Nanobody mutants against a Streptomyces AraC-like regulator

The target is the HTH araC/xylS-type domain of a putative AraC-like transcription regulator from Streptomyces antibioticus.

Target sequence: ASALTFLHRDPAHSWTVAELASAAAVSRSTLAARFKATVGQGPLEYLTRWRIELTARQLREGSAPLAAIAHSVGYGSESALSVAFKRVLGMNPGDYRKH

Starting nanobody, numbered sequentially along the chain: EVQLVESGGGLVQAGGSLRLFCAASGFTSDINIMAWLRQAPGKRREWVADIFTSWATWYADSVKDRFTISRDNAKNTVSLQMNSLKPEDTAIYFCARIDFTYSGGGYYYSDDFEYWGQGTQVTVSS

In silico complex, binder last:
Amino acid sequence: ASALTFLHRDPAHSWTVAELASAAAVSRSTLAARFKATVGQGPLEYLTRWRIELTARQLREGSAPLAAIAHSVGYGSESALSVAFKRVLGMNPGDYRKH
Amino acid sequence: EVQLVESGGGLVQAGGSLRLFCAASGFTSDINIMAWLRQAPGKRREWVADIFTSWATWYADSVKDRFTISRDNAKNTVSLQMNSLKPEDTAIYFCARIDFTYSGGGYYYSDDFEYWGQGTQVTVSS
């Protein structure tokens, strides 16, 4: 299975580049090259964007509290999720939910 | 049944602007990436910019601050505003899409969900 598959299926896991490369049975340099060729960015940068996409969907489609969402997508706290969310989408999760 | 159709390419002088459009039809996924890639003669295809359903964007360093990707989920379109164009931006620009399917407690994709348009030529003259 591809490294993208691991990230998409288990976004909450605390992936490192080494662990992801091992799971995909490739070297770290091969992993980095394949990620850049496939999605234009490194695997951990991509994982952040994926986690934020899943957060945004949950904000659009439900009323789960942000702390629960953070845990479900792999952040250790609501604050950590909110910082990443604002960096990626340019607004706080609460503002996104209202818009 | 599914289709991506690009438009908006053309010839422009260096320093000028163009806006590319991509219309998507026939797709049903709730999470997807819409992207612009480009291929210059003799070079490998490269990612230029992409945007998730959420409007989260990504840009290649070479186009950052000059290009803006946007999408209209209601109309199933994505666009690329290209400002301050340089001769090195000359390429065939492709619209691409990756769909994700929820199954078994997670999201999955395969090559069956990776789609491409026919491409539109952008030529930047000095």

Nothing here is measured in an assay; all structures and effects on binding are a model's predictions.

The first mutant, Y107V in the nanobody's CDR3, is predicted to leave binding about unchanged. Y107 lies against target W50, L54 and R57 and hydrogen-bonds to R57, whereas valine reaches only W50. Binder Y102 picks up contact with target R57, one of several rearrangements that may compensate. The starting design remains the incumbent.

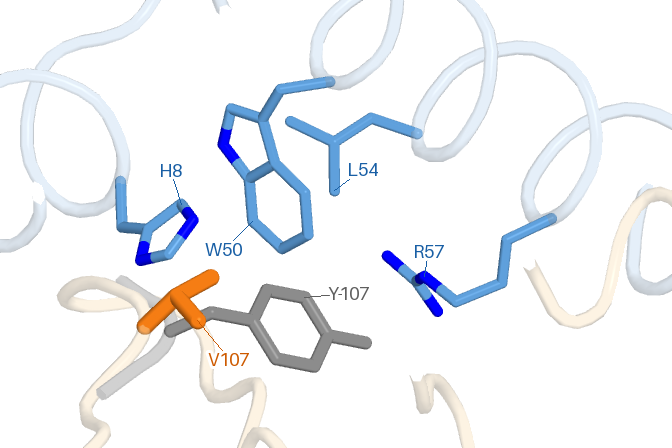
Y107V beside target H8, W50, L54 and R57, with the old side chain gray, the new one orange and target residues blue. Here and below, any dashes link polar atoms that lie close in one sampled model; the text counts only contacts that most of the models share.

Y108F, also in CDR3, is computed to be neutral. The tyrosine only grazes target R9, while phenylalanine rests against it, and binder D111 gains a hydrogen bond to target S2. The hydroxyl seems dispensable here, but the added contacts bring no clear advantage and the mutation is not kept.

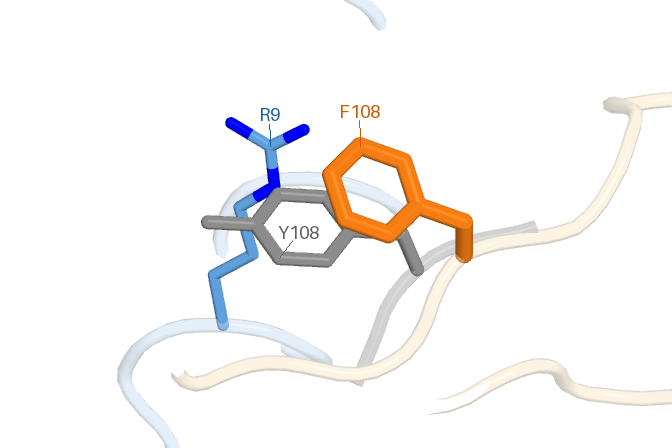
Y108F next to target R9.

Together, A56K in CDR2 and F100L in CDR3 are predicted to impair binding severely. In the incumbent, the backbone of binder A56 hydrogen-bonds to target R49, and F100 sits against target H8 and W50. The mutant cannot be placed reliably on the target. A positive charge near that arginine, the loss of an aromatic ring, or both could be responsible.

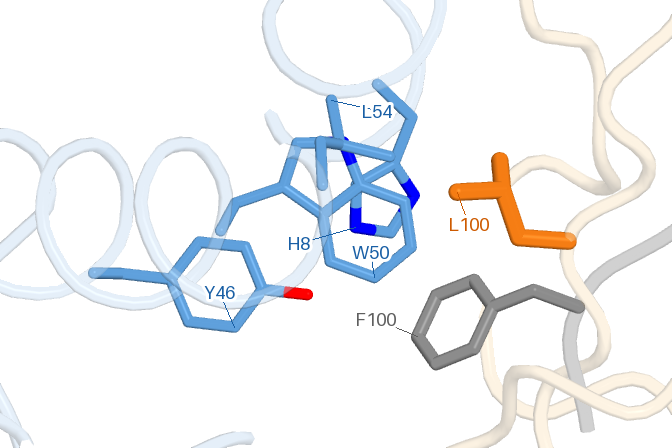
F100L among target H8, Y46, W50 and L54.

Pairing W58D in CDR2 with Y108W is computed to be strongly unfavorable. W58 covers the target loop at G40 and Q41, and Y108 skims target R9; no dependable structure shows what their replacements do. Aspartate may be costly to shield from water against the loop, or tryptophan may crowd CDR3, but the effects cannot be separated.

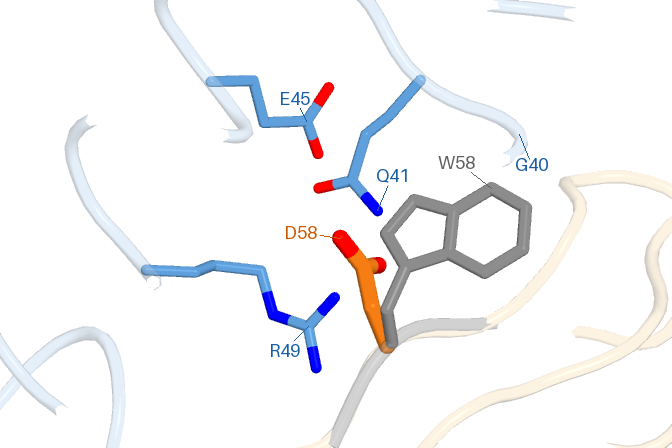
W58D overlaid on the incumbent's pose, near target G40, Q41, E45 and R49.

On its own, A56F is predicted to impair binding. Alanine bonds to target R49 through its backbone, which phenylalanine could do in principle, yet the mutant's binding mode is uncertain. A plausible reading is that so close a backbone approach leaves little room for a large side chain.

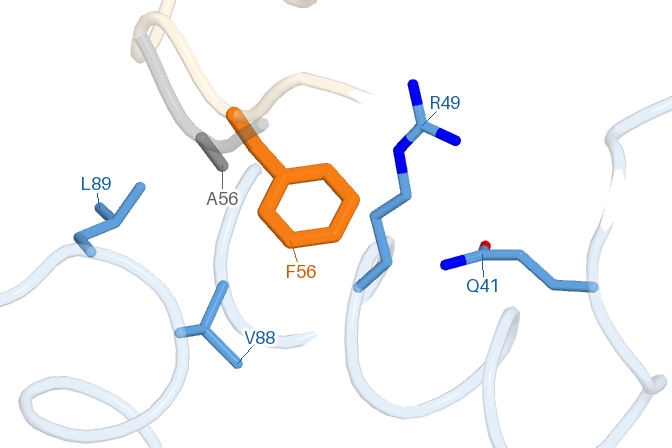
A56F with target Q41, R49, V88 and L89.

W58P makes no appreciable difference to predicted binding. Proline touches target Q41 and R49 where tryptophan touches G40 and Q41. Among other shifts, binder D30 gains a salt bridge to target R57, while binder W47 loses its hydrogen bond to the backbone of target T38. The large ring at position 58 appears unnecessary, though the incumbent stays.

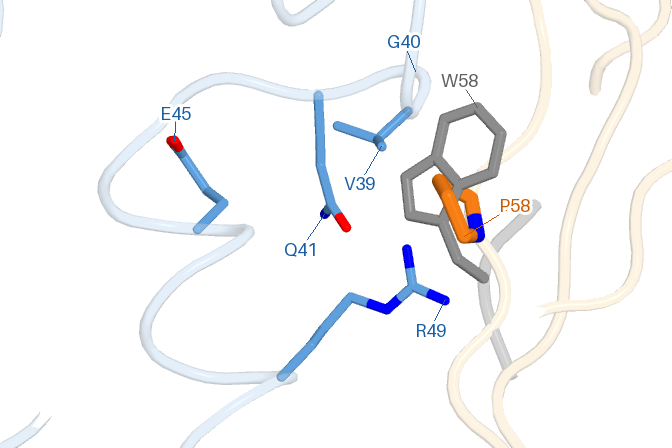
W58P alongside target V39, G40, Q41, E45 and R49.

The CDR2 double mutant F52E with T53W is computed to be highly unfavorable. F52 nestles among target Y46, R49, W50 and E53, whereas T53 hardly reaches target E53 and R60. No trustworthy complex emerges. Replacing a well-packed ring with a carboxylate near target E53 is a likely cost, although the added bulk at binder position 53 may contribute.

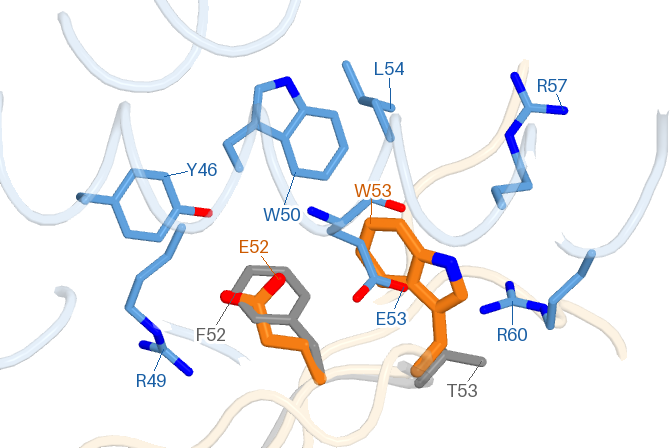
F52E and T53W overlaid on the incumbent's pose, with target Y46, R49, W50, E53 and R60.

Combining I31N in CDR1 with S54I in CDR2 is predicted to impair binding greatly. I31 lies across target W50, E53 and R57. S54 hydrogen-bonds to target E53 through both backbone and side chain, and touches target L89. The mutant's placement is unresolved, but making a hydrophobic contact polar and a polar contact hydrophobic could hurt at either site.

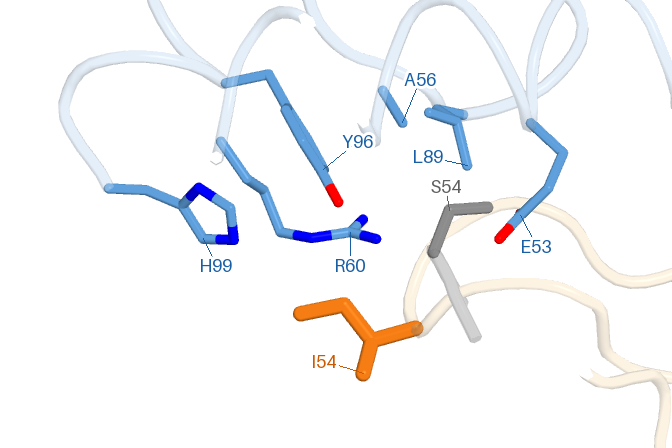
S54I overlaid on the incumbent's pose, near target E53, R60, L89 and Y96.

F52V with F100L is computed to be very unfavorable. Both phenylalanines contact target W50, with F52 also meeting target Y46 and F100 meeting target H8. The model finds no convincing arrangement for the mutant. Since both replacements are still hydrophobic, ring size or shape probably matters at one position at least.

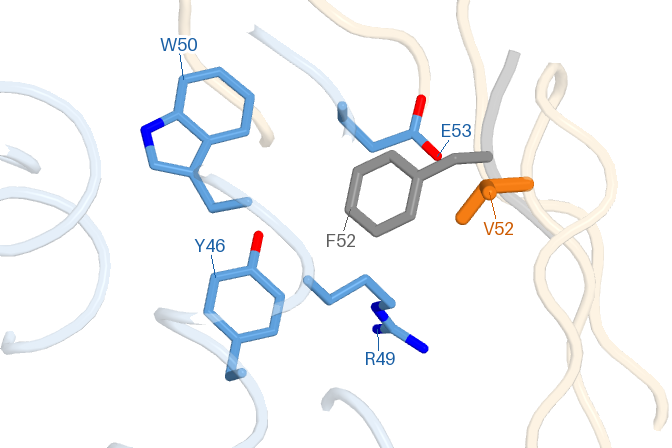
F52V facing target Y46, R49, W50 and E53.

The single mutation S54T is predicted to impair binding. Threonine retains a hydroxyl like the one serine offers target E53, but the complex is too uncertain to show whether that bond survives. The extra methyl group may crowd target L89 or disturb the backbone geometry that supplies the other hydrogen bond.

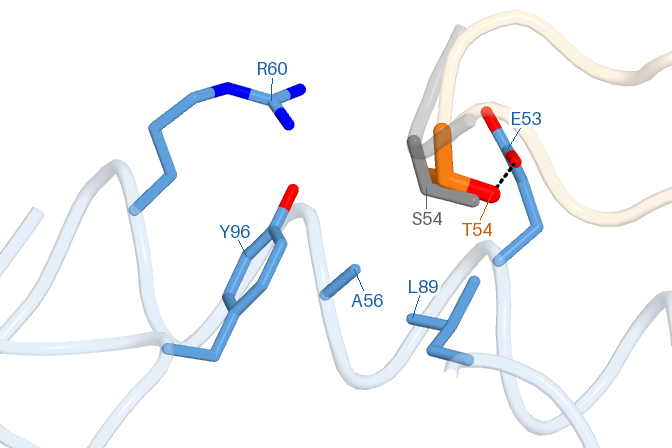
S54T amid target E53, A56, R60, L89 and Y96.

Taken alone, A56K is computed to be strongly unfavorable. The backbone bond to target R49 can no longer be located with any assurance. Lysine fares worse than phenylalanine here, consistent with charge repulsion adding to a size penalty. It also suffices to account for the earlier result with F100L, leaving that mutation's own effect unknown.

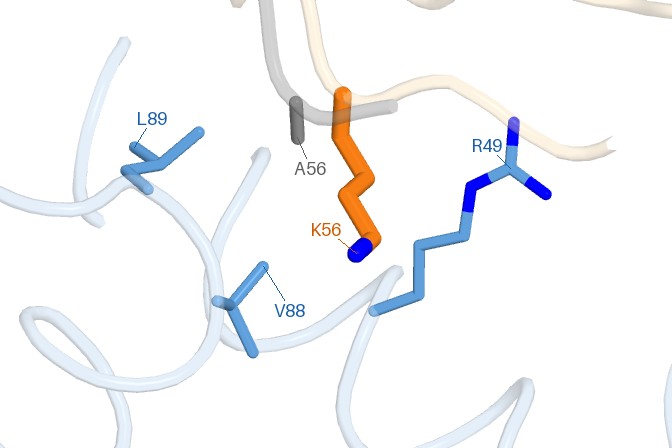
A56K near target R49, V88 and L89.

A mutant carrying I31K and S54N is predicted to impair binding sharply. It has no well-defined position on the target, so only the old contacts offer clues. Lysine would bring positive charge to where isoleucine meets target W50 and R57, and asparagine may be too large to copy serine's bonds to target E53. Neither can be singled out.

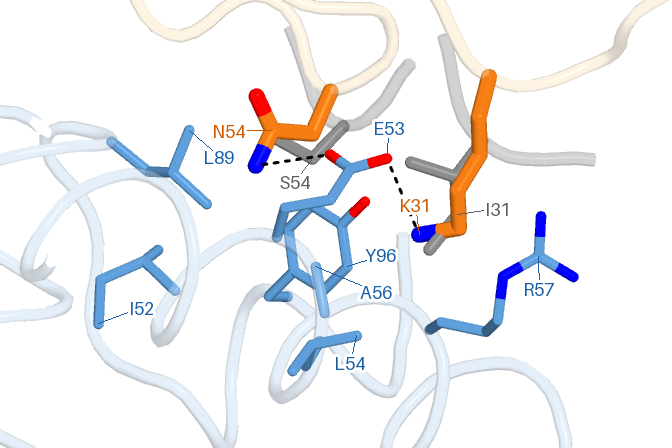
S54N and I31K with target E53, L54, R57, L89 and Y96.

I31V together with F100T is computed to be unfavorable. Both mutations shrink side chains that rest on target W50, and threonine also removes the ring beside target H8. Thinner hydrophobic coverage is a reasonable explanation, but the mutant's contacts are indeterminate, as is each mutation's share.

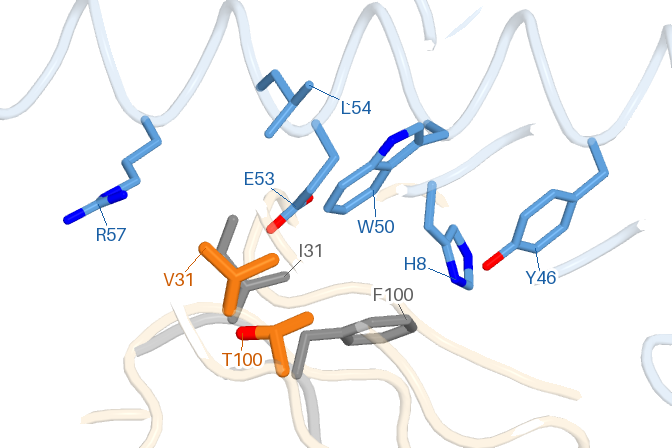
I31V and F100T around target H8, Y46, W50, E53 and R57.

W58A combined with Y107W is predicted to improve binding. Alanine keeps contact with target Q41 and releases G40. W107 covers target W50, L54 and R57 as tyrosine does, without the hydrogen bond to R57. Salt bridges appear from binder D30 to target R57 and from binder D61 to target K36, while binder W47 loses its bond to the target T38 backbone. The broader indole may suit this helical surface, or the smaller residue at 58 may let the nanobody settle differently. Neither is tested alone, and both pass into the new incumbent.

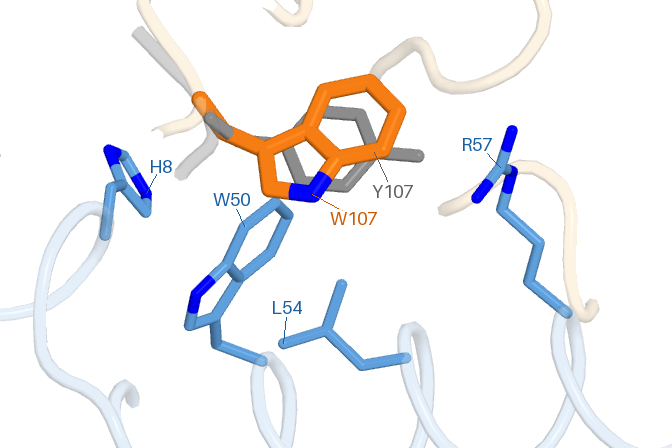
Y107W beside target H8, W50, L54 and R57.

On that background, W55G in CDR2 is computed to be strongly favorable. Tryptophan leans on target Y96 and H99, whereas glycine merely brushes target L89. Binder D30 adds a salt bridge to target R60, and binder A58 slips off target Q41. The bulky ring may have hindered seating despite its contacts, or glycine may relax the turn between binder S54 and A56, whose backbones both bond to the target. W55G is carried forward.

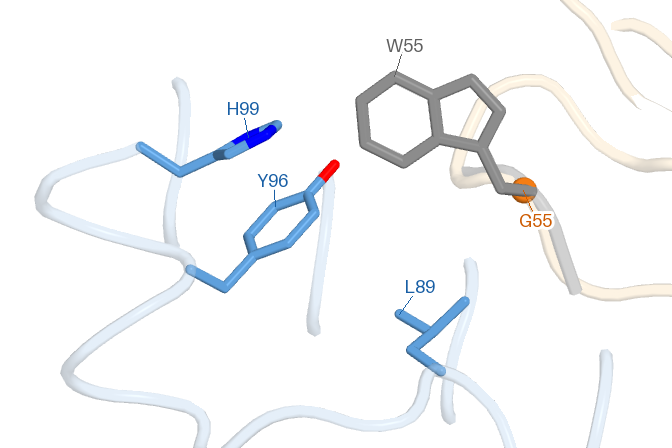
W55G with target L89, Y96 and H99.

S54D is predicted to impair binding drastically. The incumbent's serine hydrogen-bonds to target E53 and fits against both E53 and L89; the aspartate mutant yields no credible complex. Swapping a hydrogen-bond donor for a negative charge beside a glutamate probably adds repulsion at a site that already disfavors threonine.

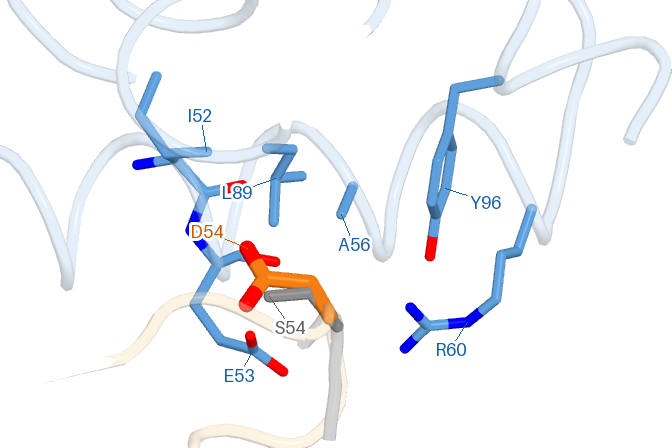
S54D overlaid on the incumbent's pose, near target E53, R60, L89 and Y96.

In CDR3, Y109S is computed to be favorable. In the incumbent, Y109 lies along target L4, T5 and H8 and hydrogen-bonds to target S2 and T5. Serine keeps only a glancing contact with H8. Binder A58 regains target Q41, and binder D30 loses its packing against target R57. These contacts do not explain the gain. Y109S joins the incumbent.

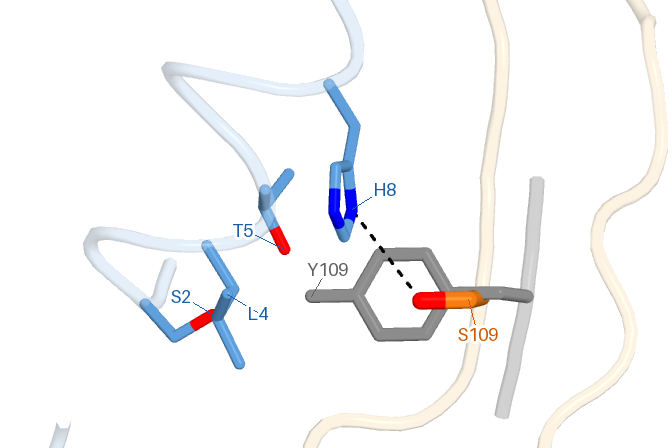
Y109S next to target S2, L4, T5 and H8.

The mutation F52K is predicted to impair binding severely. It removes the ring seated among target Y46, R49, W50 and E53, and the nanobody's orientation becomes uncertain. Although lysine could in principle pair with target E53, a flexible cation next to R49 is probably a poor substitute for a flat nonpolar surface.

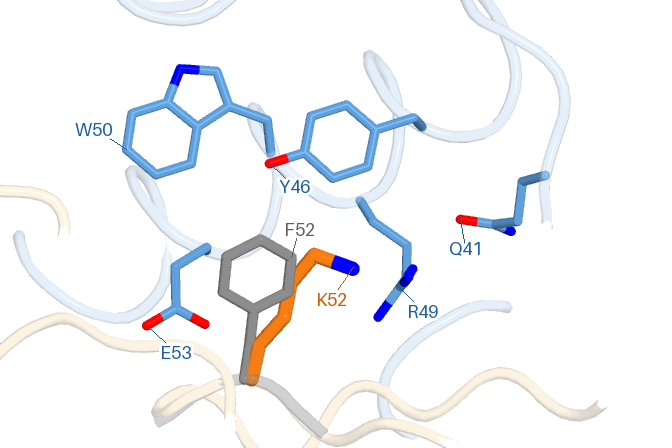
F52K overlaid on the incumbent's pose, with target Y46, R49, W50 and E53.

At the same position, F52Y is computed to be highly unfavorable. Tyrosine retains contact with target R49 and E53 but loses Y46 and W50. The salt bridge from binder D30 to target R60 also disappears, as does the contact of binder A58 with target Q41. The site seems unable to house the hydroxyl without displacing the ring from its aromatic partners, and the incumbent stands.

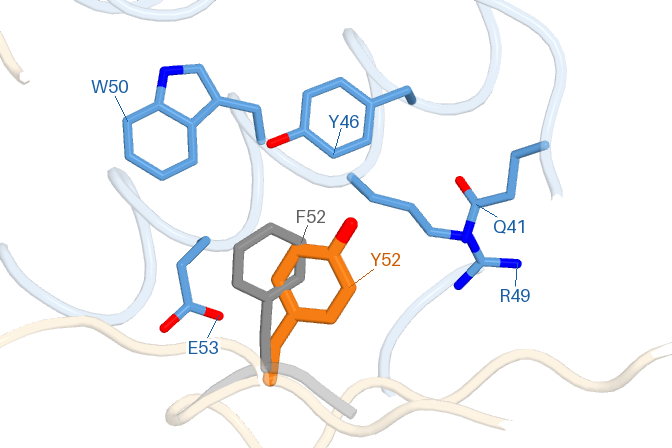
F52Y among target Q41, Y46, R49, W50 and E53.

The best design overall carries W55G, W58A, Y107W and Y109S. It is predicted to bind far better than the starting nanobody, and its interface is modelled with confidence.

Final sequence: EVQLVESGGGLVQAGGSLRLFCAASGFTSDINIMAWLRQAPGKRREWVADIFTSGATAYADSVKDRFTISRDNAKNTVSLQMNSLKPEDTAIYFCARIDFTYSGGGWYSSDDFEYWGQGTQVTVSS

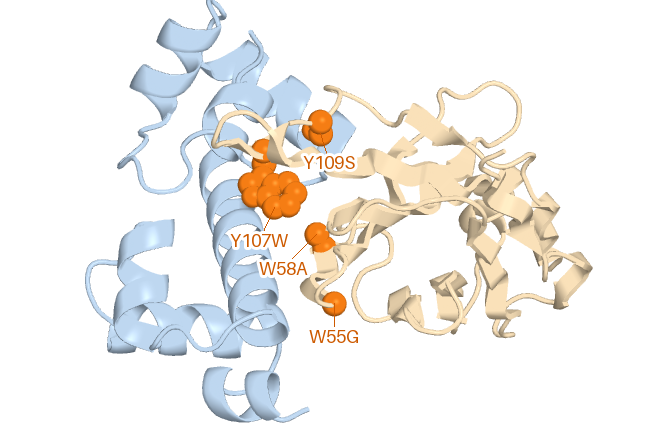
The whole final complex, with the target pale blue, the binder pale orange and side chains that differ from the start as orange spheres.

The predictions favor a binder that surrounds target W50 with nonpolar side chains, here I31, F52, F100 and W107. The clearest preference is for phenylalanine at 52, where even tyrosine is strongly disfavored. Binder I31 and F100 look worth keeping, though they are changed only in double mutants. Position 107 is more forgiving: valine is tolerated, and tryptophan is favored in combination with alanine at 58.

Polar contacts flank this core. Binder D50 and the backbone of binder A56 hold target R49, binder S54 hydrogen-bonds to target E53, and binder D30 pairs with target R57 and R60. The computed results favor serine at binder position 54 and alanine at 56, and argue against added bulk at either, especially with a charge matching that of the neighboring target residue.

Toward the edges, binder W47 rests on target V39 and G40, and binder Y108 and D111 hydrogen-bond to target R9 and S2, respectively. Other peripheral aromatics appear expendable. The predictions favor glycine at binder position 55 and serine at 109, and accept alanine at 58, even though each touches less of the target than the ring it replaces.